# Nanobody replacements against a nucleotidyltransferase substrate binding protein

The target is a nucleotidyltransferase substrate binding protein from Pseudomonadota, possibly a single domain of it. The site lies on its helices and mixes hydrophobic side chains with polar and charged ones.

Target sequence: MDKIKTDNLRKAQNTFERFRQDMKTDRDQAGAVQAFEFCYELSWKLMKRVLESQGQETGSPKDTFRKAALEKLIDDPEIWFEFQKKRNLTTHTYEQEILKEIVSSFDDFSLEIQRRLERVEELMG

The binder is a 126-residue nanobody, numbered sequentially along its chain.

Starting sequence: EVQLVESGGGLVQAGDSLRLSCTASGRIFYFFGMAWFRQAPGKEREFVSVIALGDGRTDYADSVRGRFSISADSAKNTVYLQMNSLKPEDTAVYYCAVAFVLDGGLVTDEEFVRHWGQGTQVTVSS

In silico complex, binder last:
């Protein structure tokens, strides 16, 4: 059975938490957004690996989130659809309104990442 | 969008030196590093070396530590890999990469690579 590792997501989570606590400069804000992007990408790929280990095929992130919700890896795929929307905005963070919109999701994202990690580790435990 | 162009590969004999270069288009933020990975025929791509752009920290795979040296020239947007005392086992395609640098240490995992170069061949004959 292939190992499903959470170490990289936990390291990305720690980096995200540090950057979002102190976003005083544009460069520190860019760091927080970049950490958000990696946490999002690692999360959906982690969900994909778990689902594939159970014999399912997944294609897109939205398909992955729907199947993850059916398998109770996440509670609600709509929350992850919103994170995907925010992740897609990260290519346009030069606008202050777009940056504020992305940052507004960080509290919810922080909580959801922690729940995701705990859930996957319970399944692997 | 960042594009990476490697150069400096070639055919050399065991014991020789080569210097690889990788030039990035566009600006790379301080929370990234530039890294080298390599892939020998029939093998998985493996980490070689990384330099963090924010503070200059470096790390190396054990197989190259003491023989290879990574450095950066931020004015030219270029990273270098100085490869000394080359062995036939160093034969591979070498890839330049831009990777996210995490707190607590330099990460050598491909999952944190944002951009890949096209690769440059290094062949070391015995």

All structures and binding effects here come from computation rather than experiment. Each candidate is built on, and compared with, the best design so far, called the working design. Replacements are always in the binder.

## L102P

Problem: What happens when L102P puts proline into CDR3?

Solution: Predicted affinity stays about the same. Proline rests against the target's Lys11 as leucine does, so the position appears to tolerate a rigid ring. The working design keeps leucine.

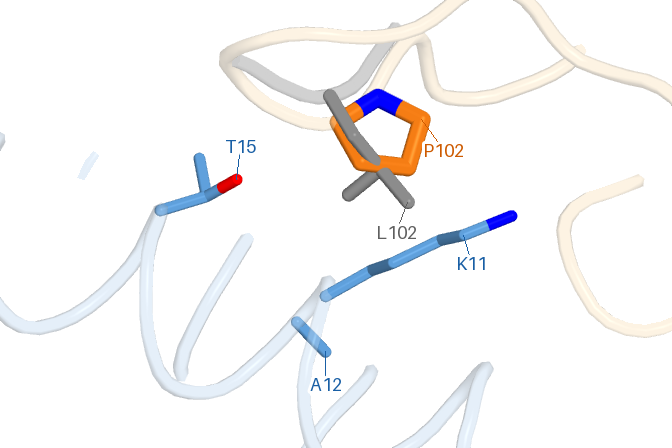
L102P beside target Lys11, Ala12 and Thr15, with the old side chain gray, the new one orange and target residues blue. These views use one predicted model apiece and draw its polar contacts as dashes; the text follows the consensus of the predictions, so the two can differ.

## L102A

Problem: How does L102A, which trims the same side chain to a methyl group, fare?

Solution: The modelled interface is about as good as before. Alanine only grazes target Lys11 and Thr15, suggesting that leucine's packing on Lys11 contributes little. The replacement is not kept.

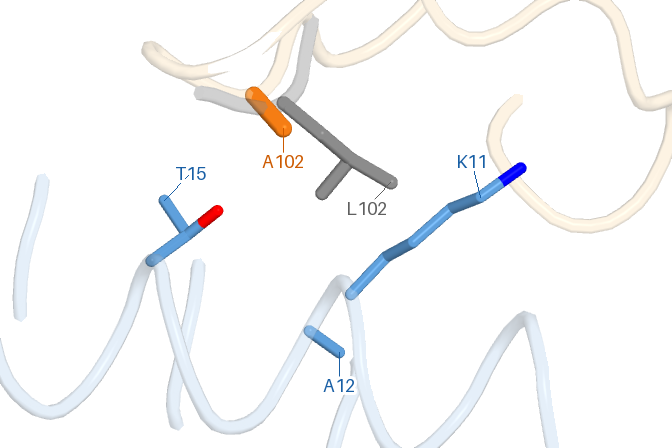
L102A with target Lys11, Ala12 and Thr15.

## D109W

Problem: What follows when D109W exchanges a CDR3 acid for a large aromatic ring?

Solution: It is predicted to diminish binding. Tryptophan lies against target Asn8 but loses aspartate's hydrogen bond to it. The binder's Glu111 also loses its hydrogen bond to Asn8 and its salt bridge with target Arg49. Bulk here probably disturbs this polar cluster, and the candidate is dropped.

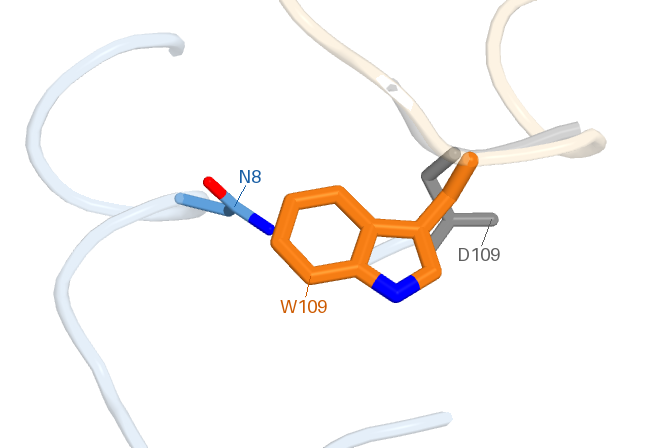
D109W near target Asn8, with the old binder laid onto the new pose.

## Y30Q, F100M and E111F

Problem: How does Y30Q in CDR1 combine with F100M and E111F in CDR3?

Solution: Predicted affinity falls. In the binder, Gln30 barely reaches target Arg27, whereas tyrosine packs on target Phe19 and Arg27 and hydrogen-bonds to Asp28. Met100 gains target Phe19 but gives up Thr15 and Phe38. Phe111 retains target Leu42 but cannot make glutamate's polar links to Asn8 and Arg49. Any of these losses could matter, and nothing is kept.

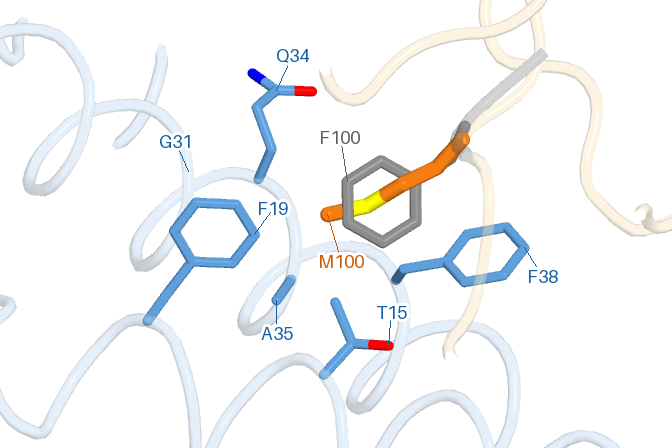
F100M among target Thr15, Phe19, Gln34, Ala35 and Phe38.

## F100M, L102P and F112E

Problem: What do F100M, L102P and F112E do together in CDR3?

Solution: The modelled interface deteriorates sharply, and no reliable pose emerges. In the working design, binder Phe100 and Phe112 both contact target Phe38, and Phe112 also covers Asn8 and Leu42. Putting a charge against this largely hydrophobic surface is plausibly costly, although F112E is not tested alone. The candidate is set aside.

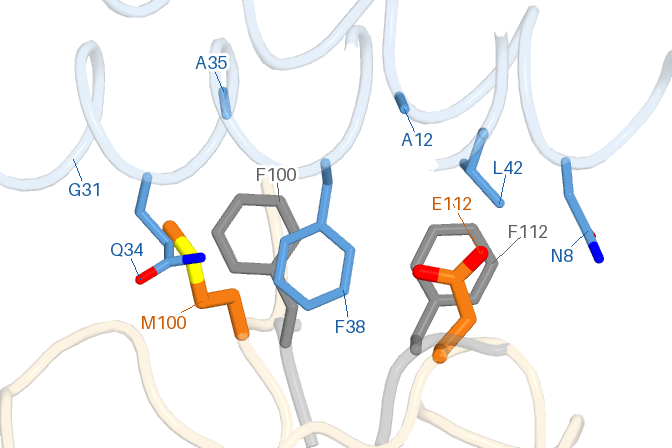
F100M and F112E near target Asn8, Gln34, Phe38 and Leu42, with the variant laid onto the earlier design's pose.

## F100L, L102P and D109N

Problem: What is the effect of combining F100L, L102P and D109N?

Solution: The set is expected to reduce affinity greatly and is discarded. The binder cannot be placed with confidence, so its new contacts are unknown. Since L102P alone is neutral, suspicion falls on losing the Phe100 ring, which spans target Thr15, Gln34, Ala35 and Phe38, or altering Asp109, which hydrogen-bonds to target Asn8.

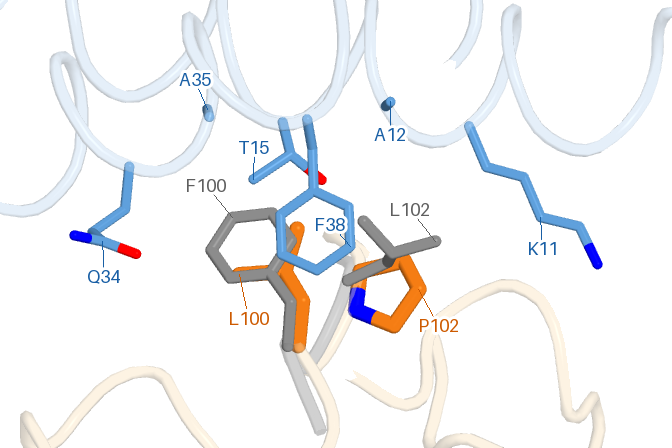
F100L and L102P with target Lys11, Thr15, Gln34, Ala35 and Phe38.

## L102V

Problem: How does the shorter, beta-branched side chain of L102V compare?

Solution: It is predicted to boost binding, and this candidate becomes the working design. Valine packs on target Lys11 just as leucine does, so the local contact does not explain the gain. Elsewhere, binder Phe29 meets target Tyr94, binder Asp103 meets target Asn14, and binder Arg114 hydrogen-bonds to target Gln34. Valine may subtly adjust how the loop sits.

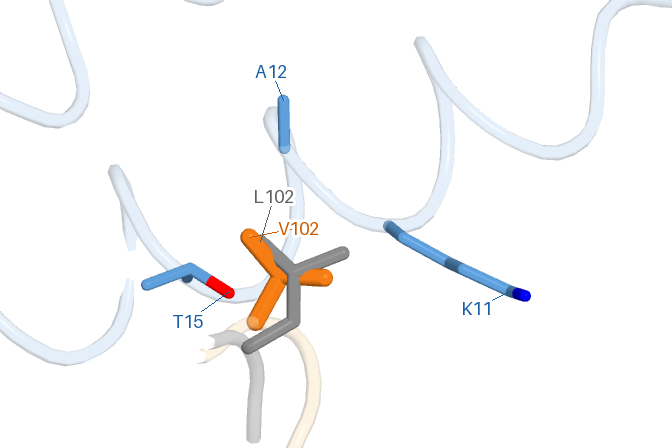
L102V with target Lys11, Ala12 and Thr15.

## Y30D, F32D and A52G

Problem: What comes of Y30D and F32D in CDR1, with A52G in CDR2?

Solution: Predicted affinity holds roughly steady. Binder Asp30 trades tyrosine's contacts for a salt bridge with target Arg27, while binder Asp32 hydrogen-bonds to target Gln34 instead of packing on it. Position 52 has no lasting target contact either way. Binder Phe29 and Phe31 gain target Arg27 but lose Tyr94 and Gln34, respectively. Gains and losses may cancel, and the working design stands.

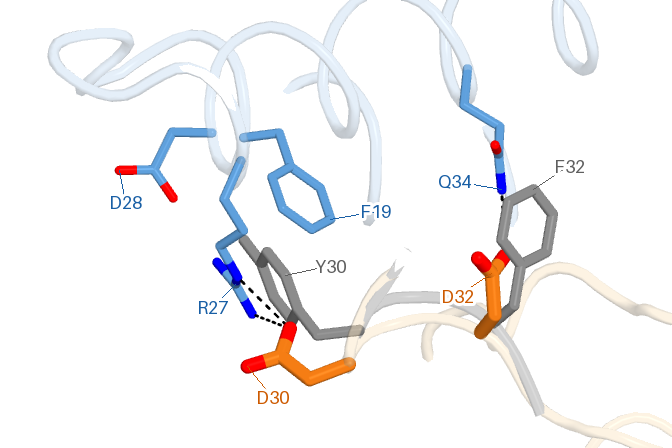
Y30D and F32D with target Phe19, Arg27, Asp28 and Gln34.

## D103L, E111R and F112S

Problem: How does CDR3 respond to D103L, E111R and F112S?

Solution: Predicted affinity falls steeply, with no dependable pose, and the set is rejected. It removes binder Asp103 from beside target Asn14 and Thr15, reverses the charge of a hydrogen-bond partner of target Asn8, and strips a ring from target Phe38 and Leu42. The individual costs cannot be separated.

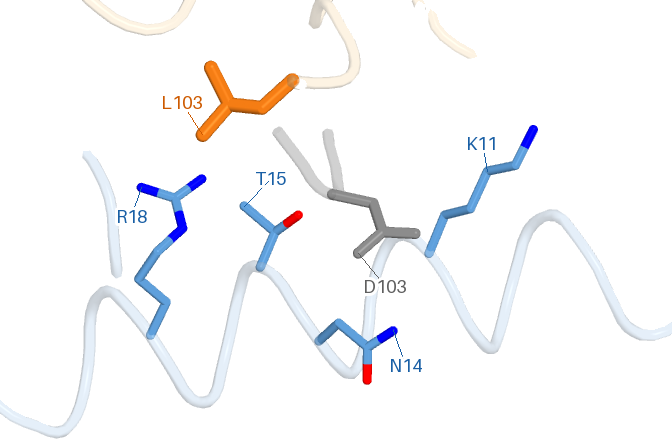
D103L near target Lys11, Asn14, Thr15 and Arg18, with the variant laid onto the earlier design's pose.

## R27Q, E111S and R114Q

Problem: What happens when R27Q, E111S and R114Q neutralize charges in CDR1 and CDR3?

Solution: They are predicted to diminish binding severely and are not adopted. Binder residue 27 loses only a faint contact, and binder Gln114 preserves arginine's hydrogen bond to target Gln34. The clearest loss is at binder Ser111, which merely brushes target Asn8, Phe38 and Leu42, without glutamate's hydrogen bond to Asn8. Serine may be too short, though the other replacements could contribute.

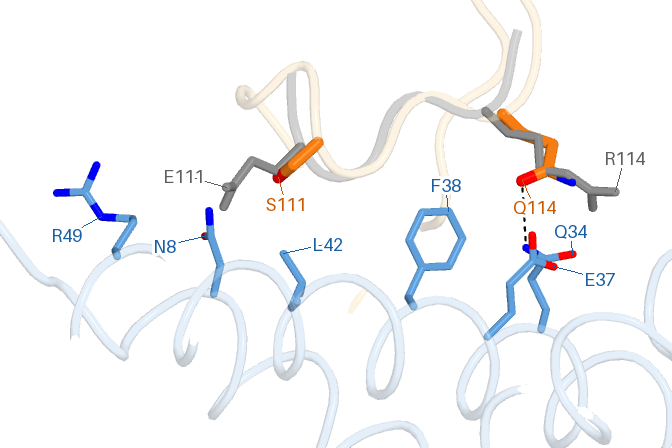
E111S and R114Q with target Asn8, Gln34, Glu37, Phe38 and Leu42.

## Y30L, D109E and E111R

Problem: How does a candidate carrying Y30L, D109E and E111R fare?

Solution: The modelled interface deteriorates greatly, leaving no trustworthy pose. Leucine cannot make binder Tyr30's hydrogen bond to target Asp28, and both acids that bond to target Asn8 are altered. Arginine at 111 might also be repelled by nearby target Arg49, but this is not isolated. The working design is unchanged.

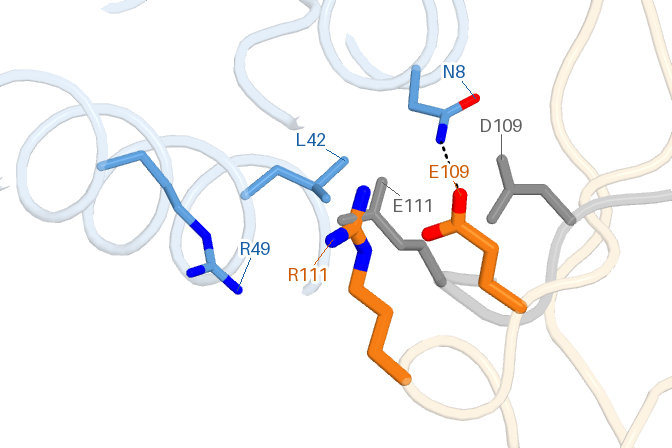
E111R and D109E with target Asn8, Leu42 and Arg49.

## F29Y, Y30D and E111D

Problem: What results from F29Y and Y30D in CDR1, with E111D in CDR3?

Solution: The combination is expected to enhance affinity and becomes the working design. Binder Tyr29 keeps target Ala30 and exchanges Tyr94 for Arg27. Binder Asp30 gives up target Phe19 and Asp28 but forms a salt bridge with Arg27, on which binder Phe31 now packs too. Binder Asp111 retains target Asn8 and Leu42, and binder Phe100 gains target Phe19. Closer engagement of target Arg27 may help, although Y30D also appears in an earlier neutral candidate.

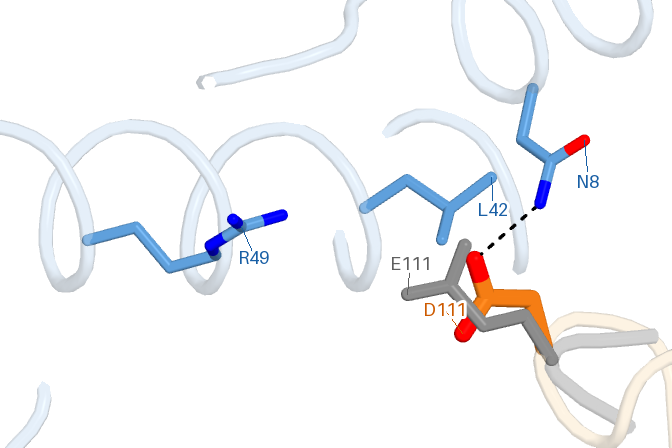
E111D with target Asn8, Leu42 and Arg49.

## V101Q, V107T and D111E

Problem: What do V101Q, V107T and D111E, which restores glutamate, do in CDR3?

Solution: Predicted affinity rises, and all are carried forward. The replaced residues' contacts offer little explanation: binder residue 101 still only skims target Thr15, residue 107 has no steady contact, and Glu111 keeps target Asn8 and Leu42. Binder Asp103 gains packing on target Lys11 and a hydrogen bond to Asn14, while losing packing on Thr15 and a salt bridge with Arg18. The benefit may be indirect.

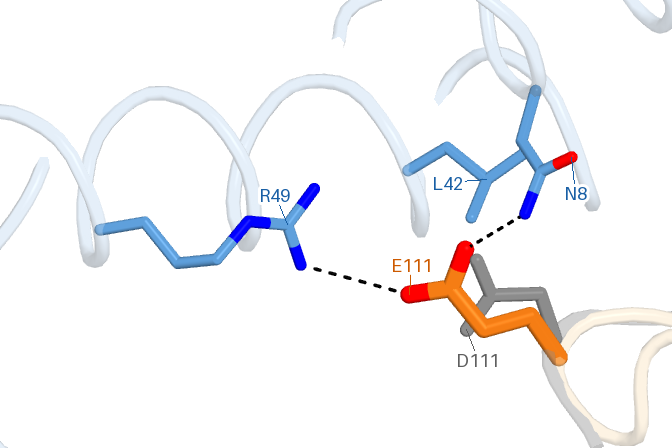
D111E with target Asn8, Leu42 and Arg49.

## F31I

Problem: What changes when F31I swaps a CDR1 ring for a branched aliphatic side chain?

Solution: The replacement is expected to reduce affinity, so phenylalanine stays. Isoleucine retains target Phe19, Arg27, Ala30 and Gly31 but misses Gln34. Binder Asp103 also loses its hydrogen bond to target Asn14, and binder Arg114 its packing on target Phe38. The broader ring probably seats the binder better.

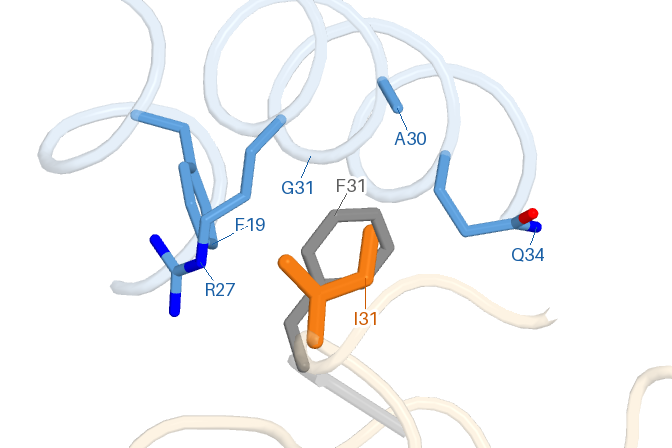
F31I among target Phe19, Arg27, Ala30, Gly31 and Gln34.

## Y29F, F100A and D103G

Problem: What is the combined effect of Y29F, F100A and D103G?

Solution: Predicted affinity falls a long way, and the candidate is dropped. Binder Phe29 matches tyrosine's contacts. Binder Ala100, however, touches only target Phe38, abandoning Thr15, Phe19, Gln34 and Ala35. Binder Gly103 keeps the backbone hydrogen bond to target Thr15 but loses Lys11 and Asn14. The missing CDR3 side chains probably account for the decline, in unknown shares.

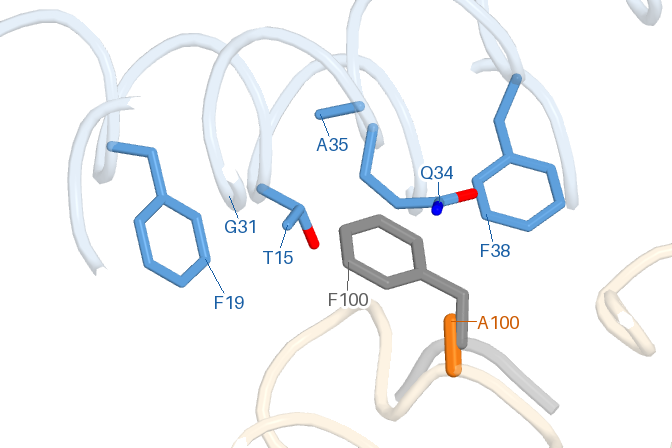
F100A among target Thr15, Phe19, Gln34, Ala35 and Phe38.

## What the target wants

The best design carries F29Y, Y30D, V101Q, L102V and V107T. Its interface is confidently modelled, and it is predicted to bind far better than the start.

Final sequence: EVQLVESGGGLVQAGDSLRLSCTASGRIYDFFGMAWFRQAPGKEREFVSVIALGDGRTDYADSVRGRFSISADSAKNTVYLQMNSLKPEDTAVYYCAVAFQVDGGLTTDEEFVRHWGQGTQVTVSS

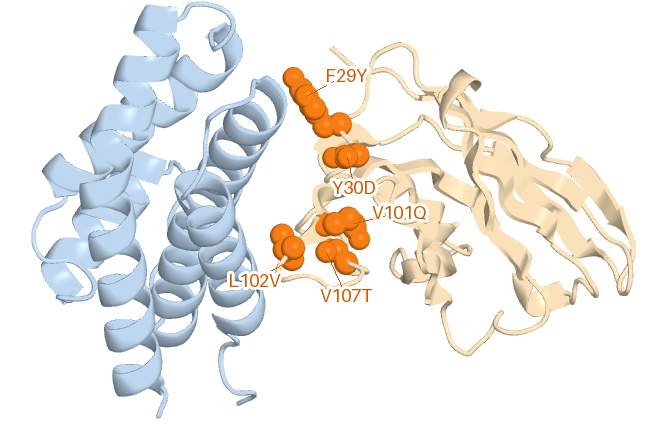
The final complex, with the target pale blue, the binder pale orange and side chains that differ from the start as orange spheres.

The predictions favor phenylalanine at binder positions 31, 100 and 112, covering the target surface from Phe19 and Gly31 through Gln34 to Phe38 and Leu42. Only Phe31 is tested alone, but every candidate replacing any of these rings fares worse.

Around them, the models favor Asp109 and an acid at 111 for target Asn8, and Asp103 for target Asn14 and Thr15. Binder Tyr29 and Asp30 suit target Arg27, while binder Arg114 pairs with target Gln34 and Glu37. At binder position 102, valine does best beside target Lys11.

The predictions argue against shrinking those three rings and against tryptophan at 109. Less certainly, since the evidence comes from combined replacements, they also argue against a polar residue at 112 or removing the negative charge at 103 or 111.